# Antibody substitutions against a LuxR-type HTH protein

The target is an HTH luxR-type domain-containing protein from an Acidobacteriota bacterium.

Target sequence: MQALSQREYQVAQLVASGHSNRQIAERLVISEQTVKNHVQSIFRKLAISNRVELTIRFQRVKSGRRRTIDRNGRLKRT

Starting Fv, with heavy (HC) and light (LC) chains each numbered sequentially: VH: QVQLVESGPGRVKPSQTLSLTCTVSGDSISNPSYNWNWIRQPAGKELEWIGRIFAIELTNYNPSLKSRVTISVDRSKNEFSLTLNSVTAADTAVYFCGRGDLSGAVAYWGQGTLVTVSS VL: AIQMTQSPSTLSASVGDRVTITCRASQDIDNMLAWYQQKPGKAPKLLIYDASRLQSGVPTRFSGSGSGTEFTLTISSLQPDDFASYYCQQNFDEGTFGRGTKVEIK

All structures and binding effects here are computed predictions rather than measurements.

## The heavy-chain loops

Q: HC F54 rests against target Q6 and Y9, while HC G104 grazes Q6. Where does HC F54→V/G104→T land relative to the starting template?

A: Below it in predicted binding. The design has no reliable modelled placement, so contacts cannot explain why.

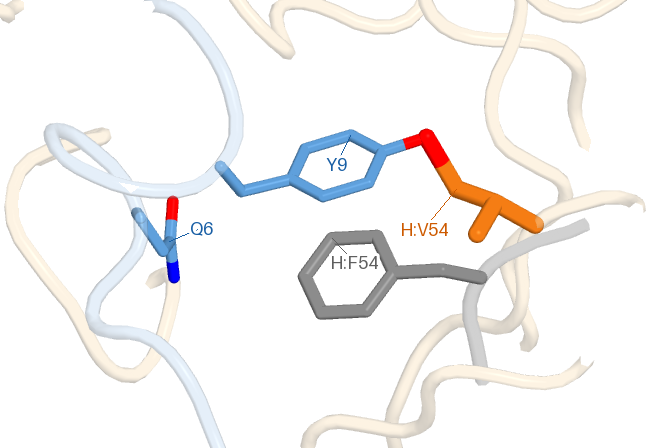
HC F54→V beside target Q6 and Y9, with the old side chain gray, the new one orange and target residues blue. Throughout, dashed lines are the polar contacts of just the one model drawn; the discussion ignores those that don't recur across predictions.

Q: HC S103 skims target Q6 and Q10. Is HC F54→Q/S103→L, which again removes the ring beside Q6 and Y9, a gain or a loss?

A: A predicted loss. Again the placement is uncertain, and neither substitution can be blamed alone.

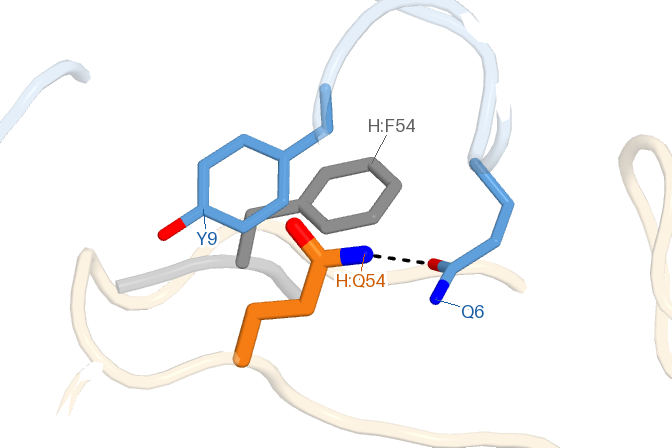
HC F54→Q beside target Q6 and Y9.

Q: HC L58 lies against target M1 and L4. Does HC L58→Q gain or lose affinity?

A: It gains predicted affinity and becomes the template. Glutamine contacts target A3 and L4 and hydrogen-bonds to the L4 backbone. Its amide probably helps by satisfying a polar group that leucine's side chain cannot.

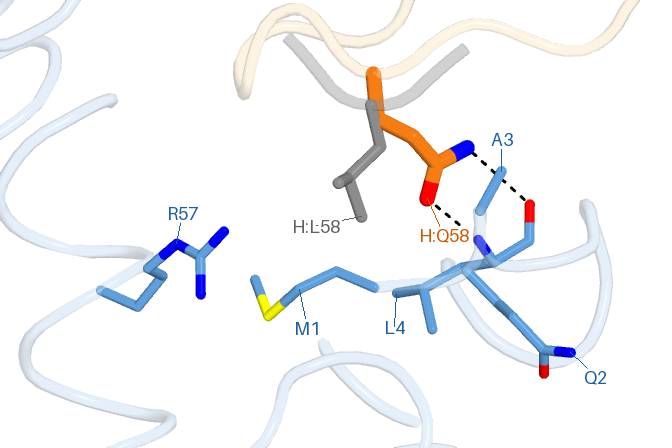
HC L58→Q with target M1, Q2, A3, L4 and R57.

Q: HC N60 also hydrogen-bonds to the target's L4 backbone. What is the expected effect of HC N60→T?

A: It is expected to diminish binding. Threonine makes no lasting contact, perhaps because its hydroxyl cannot reach. HC R52 also loses its packing against target Q6, and LC F92 its backbone bond to target R7.

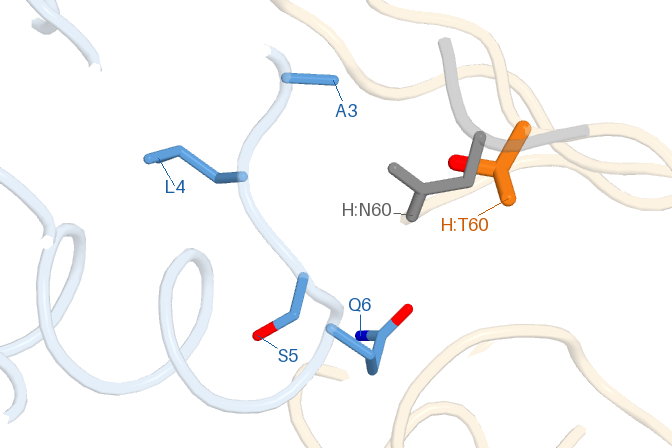
HC N60→T with target A3, L4, S5 and Q6.

Q: HC D101 only brushes target Q6. Would HC D101→Y hurt the binder's grip?

A: Yes, predicted binding weakens. Tyrosine adds no real contact, while LC F92 loses its packing and backbone bond with target R7, suggesting an indirect disturbance.

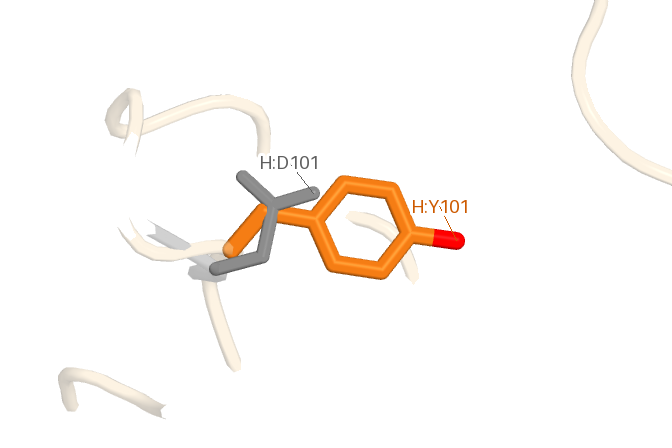
HC D101→Y, with no target residue close enough to draw.

Q: HC R52 presses against and hydrogen-bonds to target Q6, which HC G104 grazes. Where does HC R52→F/G104→N land relative to the template?

A: Below it, by prediction. Both new residues contact Q6, but phenylalanine cannot replace arginine's hydrogen bond. LC backbone bonds to Q6 appear, while HC L102 shifts its backbone bond from target Q6 to Q10 and loses packing. Either substitution could drive this rearrangement.

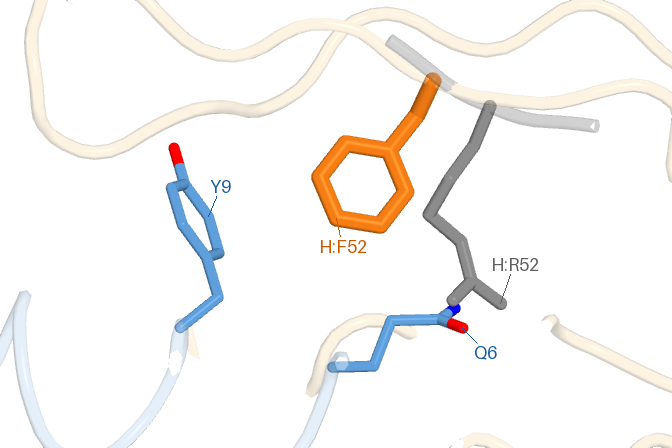
HC R52→F beside target Q6 and Y9.

Q: In this template, HC P32 leans on target K62 and HC N35 skims target Q6. Is HC P32→L/N35→S a gain or a loss?

A: A predicted gain, and both substitutions enter the template. Leucine meets target F58, V61 and K62, with a backbone hydrogen bond to Y9, while serine still only skims Q6. Better nonpolar packing is plausible, although neither change is tested alone.

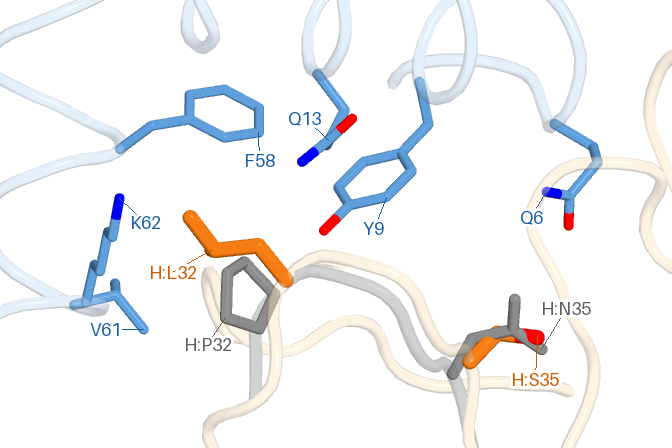
HC P32→L/N35→S with target Q6, Y9, Q13, F58, V61 and K62.

## The light chain near target S5 and R7

Q: LC D30 forms a salt bridge with target R7, which LC F92 holds through packing and a backbone-to-backbone hydrogen bond. Does LC D30→E/F92→Y gain or lose affinity?

A: It gains greatly in predicted affinity and becomes the template. The R7 contacts persist, and both residues now reach target H38, glutamate by a hydrogen bond and tyrosine by packing. LC D93 also settles against target S5. The pair's extra reach probably adds a second anchor.

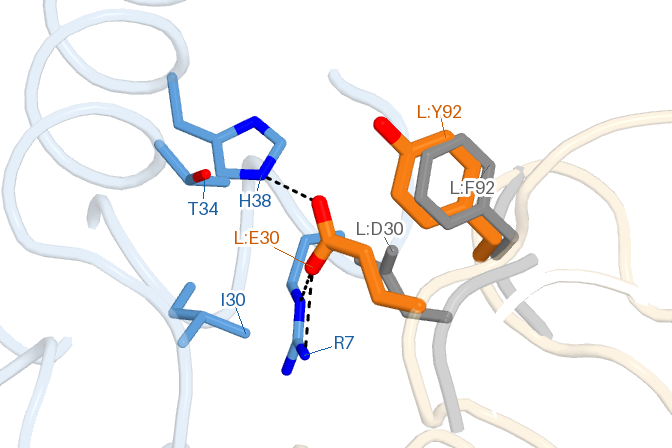
LC D30→E/F92→Y with target R7, I30, T34 and H38.

Q: LC E30 links target R7 and H38, and LC D93 contacts target S5. What should we expect from LC E30→D/D93→I?

A: Diminished binding is expected. The salt bridge and S5 contact survive, but the H38 bond disappears, plausibly because aspartate is shorter. LC N31 also loses hydrogen bonds to target R7 and L28, and HC Q58 its packing against target L4. Isoleucine may share the blame.

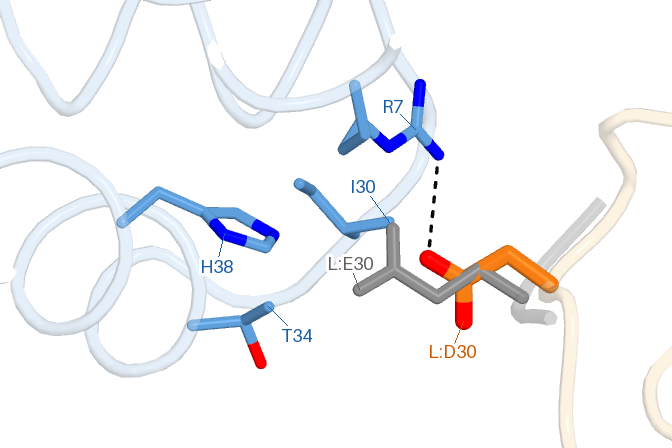
LC E30→D with target R7, I30, T34 and H38.

Q: Would changing only that contact with target S5, through LC D93→S, hurt the grip?

A: No, predicted binding holds steady, and the template stays. Serine merely brushes target S5 and Q6, so aspartate's charge and packing appear dispensable.

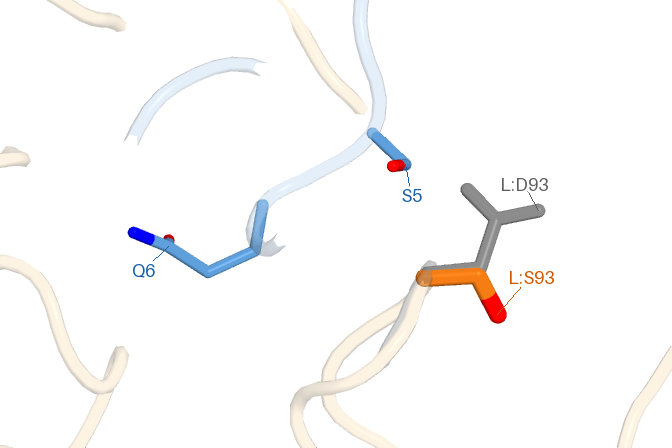
LC D93→S beside target S5 and Q6.

## Both chains around the target's N-terminal segment

Q: HC F54 lies against target Q6 and Y9, and HC G104 grazes Q6. Where does HC F54→L/G104→E land?

A: Far below the template in predicted binding. Leucine retains only Y9, while glutamate presses against Q6. Despite new backbone bonds elsewhere, HC R52 loses Q6 and HC I56 loses target F58. Removing the ring, crowding Q6, or both may be responsible.

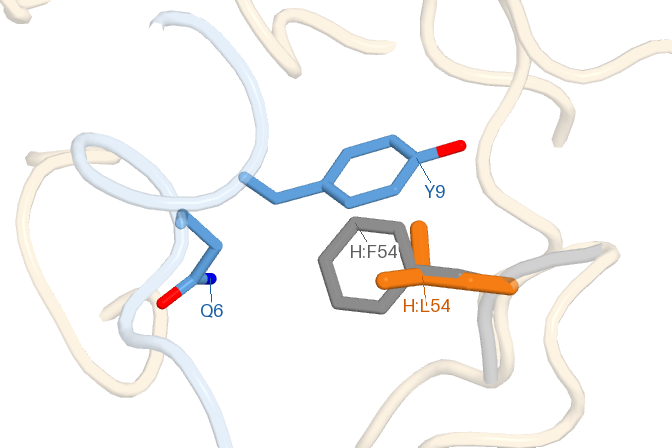
HC F54→L beside target Q6 and Y9.

Q: HC S33 has only glancing contact with target Q13. Is HC S33→R a gain or a loss?

A: Neither; the prediction is a wash, and the template stays. Arginine engages Q13 just as faintly, apparently finding no partner for its charge.

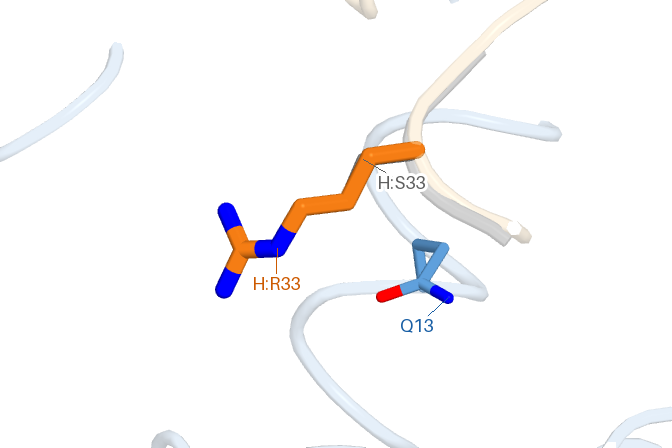
HC S33→R beside target Q13.

Q: HC G104 skims target Q6, while LC Y92 contacts target R7 and H38. Does HC G104→E/LC Y92→L gain or lose affinity?

A: It loses a great deal of predicted affinity. Leucine keeps the R7 packing and backbone bond but misses H38. Glutamate scarcely meets Q6, and HC L102 loses its backbone bond there. Both designs containing HC E104 fare very poorly, but neither isolates it.

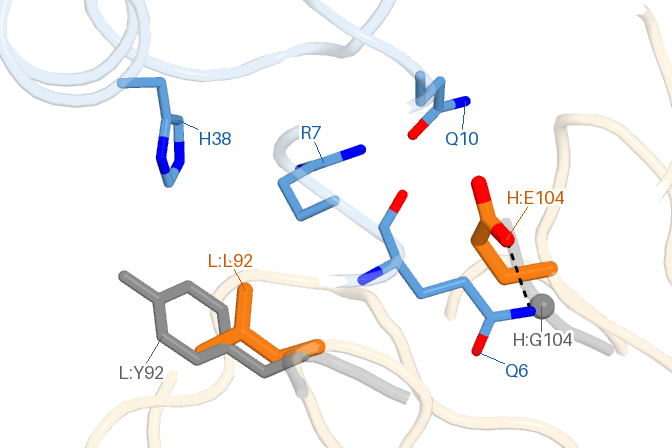
HC G104→E/LC Y92→L with target Q6, R7, Q10 and H38.

Q: HC Q58 and HC N60 both hydrogen-bond to the target's L4 backbone. What is the expected effect of HC Q58→L/N60→D?

A: It is expected to diminish binding sharply. Both bonds vanish: leucine only rests against L4, and aspartate grazes target L4, S5 and Q6. Together with the earlier single substitutions, this suggests that both amides matter.

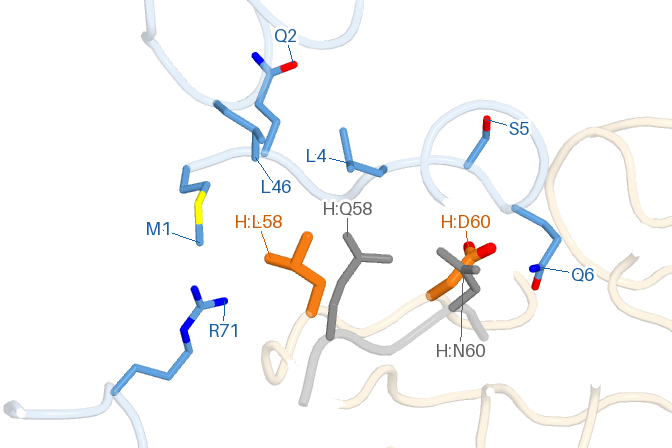
HC Q58→L/N60→D with target residues including M1, L4, S5 and Q6.

Q: HC G104 sits at the fringe of target Q6. Would HC G104→S alone hurt the grip?

A: No, modelled binding holds steady, and the template keeps glycine. Serine makes no consistent contact. HC S35 and the HC S103 backbone gain hydrogen bonds to Q6, while HC L102 leaves target Q13, changes that may offset one another.

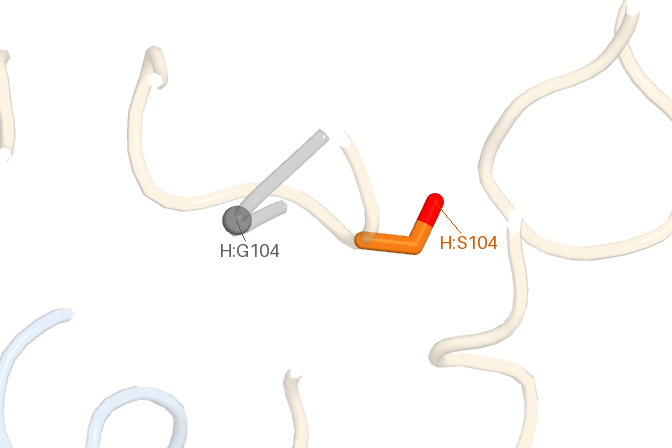
HC G104→S, with the old binder overlaid on the new pose and no target residue close enough to draw.

Q: HC L102 covers target Y9, Q10 and Q13, and its backbone hydrogen-bonds to Q6. Where does HC L102→S land?

A: On par in predicted binding, leaving the template unchanged. The packing disappears but the backbone bond remains, suggesting that the main chain matters more here than the side chain.

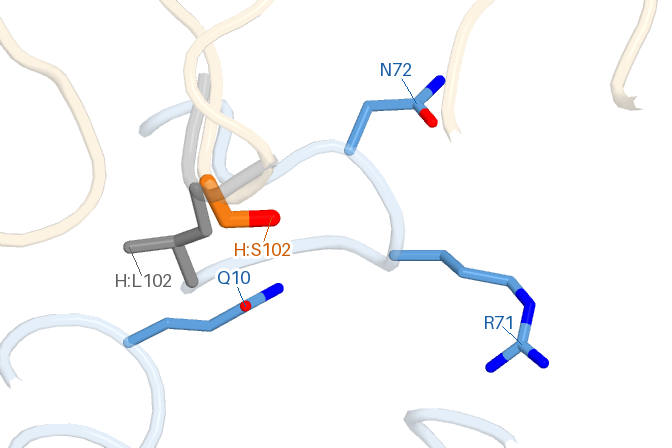
HC L102→S with target Q10, R71 and N72, the old binder overlaid on the new pose.

Q: HC L32 nestles against target F58, V61 and K62, and LC Y92 against target R7 and H38. Is HC L32→I/LC Y92→K a gain or a loss?

A: A predicted loss. Isoleucine keeps the backbone bond to target Y9 but packs against Q13 instead. Lysine gives up R7 and H38, making a backbone bond to target S5. Isoleucine's different branching and lysine's positive charge near R7 could each contribute.

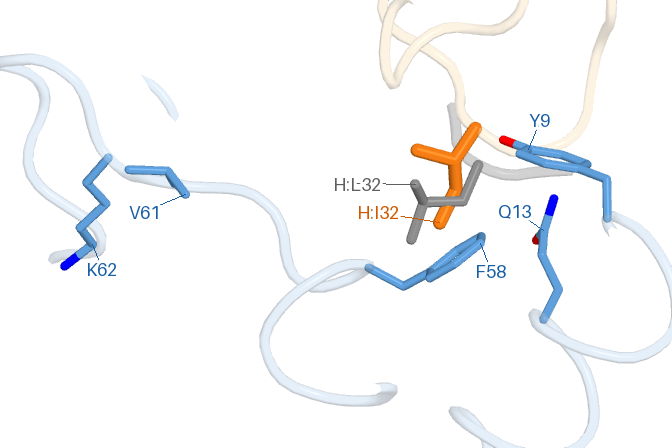
HC L32→I with target Y9, Q13, F58, V61 and K62.

Q: HC S35 brushes target Q6, and LC R53 skims target R27 and V29. Does HC S35→K/LC R53→Y gain or lose affinity?

A: Predicted affinity falls steeply. Lysine presses against target Q6 and Y9, while tyrosine only grazes V29. New backbone bonds form elsewhere, but HC L102 loses Y9. Lysine may crowd the interface, though its effect is not isolated.

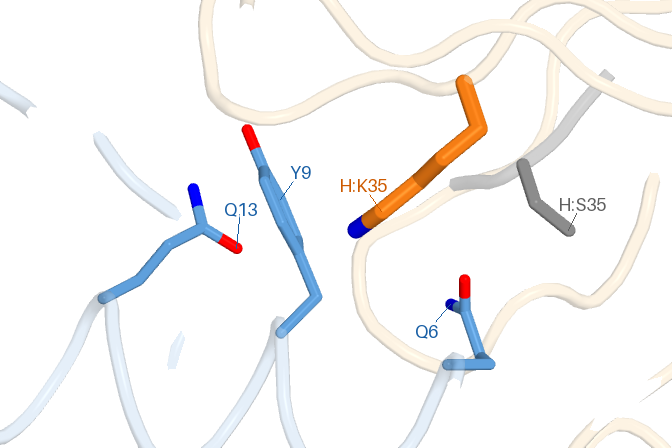
HC S35→K with target Q6, Y9 and Q13.

## The whole interface

The best design carries HC P32→L/N35→S/L58→Q and LC D30→E/F92→Y. It is predicted to bind far better than the start, with a confidently modelled interface.

Final sequence: VH: QVQLVESGPGRVKPSQTLSLTCTVSGDSISNLSYSWNWIRQPAGKELEWIGRIFAIEQTNYNPSLKSRVTISVDRSKNEFSLTLNSVTAADTAVYFCGRGDLSGAVAYWGQGTLVTVSS VL: AIQMTQSPSTLSASVGDRVTITCRASQDIENMLAWYQQKPGKAPKLLIYDASRLQSGVPTRFSGSGSGTEFTLTISSLQPDDFASYYCQQNYDEGTFGRGTKVEIK

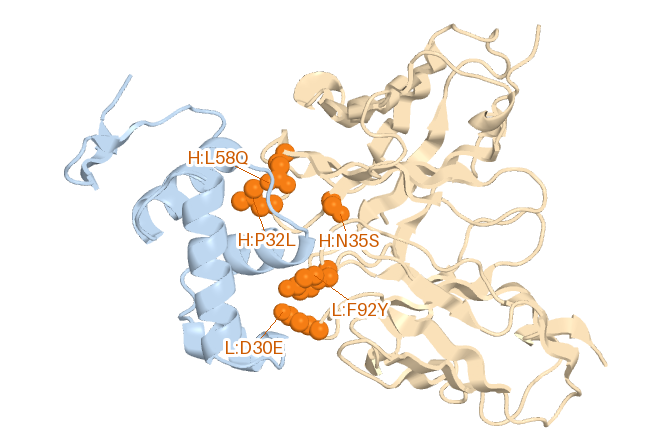
The final complex, with the target pale blue, the binder pale orange and side chains that differ from the start as orange spheres.

The predictions favor amides at HC Q58 and HC N60 to hydrogen-bond with the target's L4 backbone. At target R7 and H38, they favor a long acidic side chain paired with an aromatic one, LC E30 and LC Y92, with LC N31 and LC M32 also holding R7. Target Q6 takes hydrogen bonds from HC R52 and the HC L102 backbone. Hydrophobic HC L32, HC F54 and HC I56 together cover target Y9, F58 and V61.

Serine is tolerated at LC 93, HC 102 or HC 104, as is arginine at HC 33, without predicted benefit. The predictions argue against removing the L4 backbone bonds or placing tyrosine at HC 101. On the evidence of paired substitutions only, they also disfavor giving up the H38 contacts, replacing HC R52 or HC F54, and putting long charged side chains at HC 35 or HC 104 beside target Q6.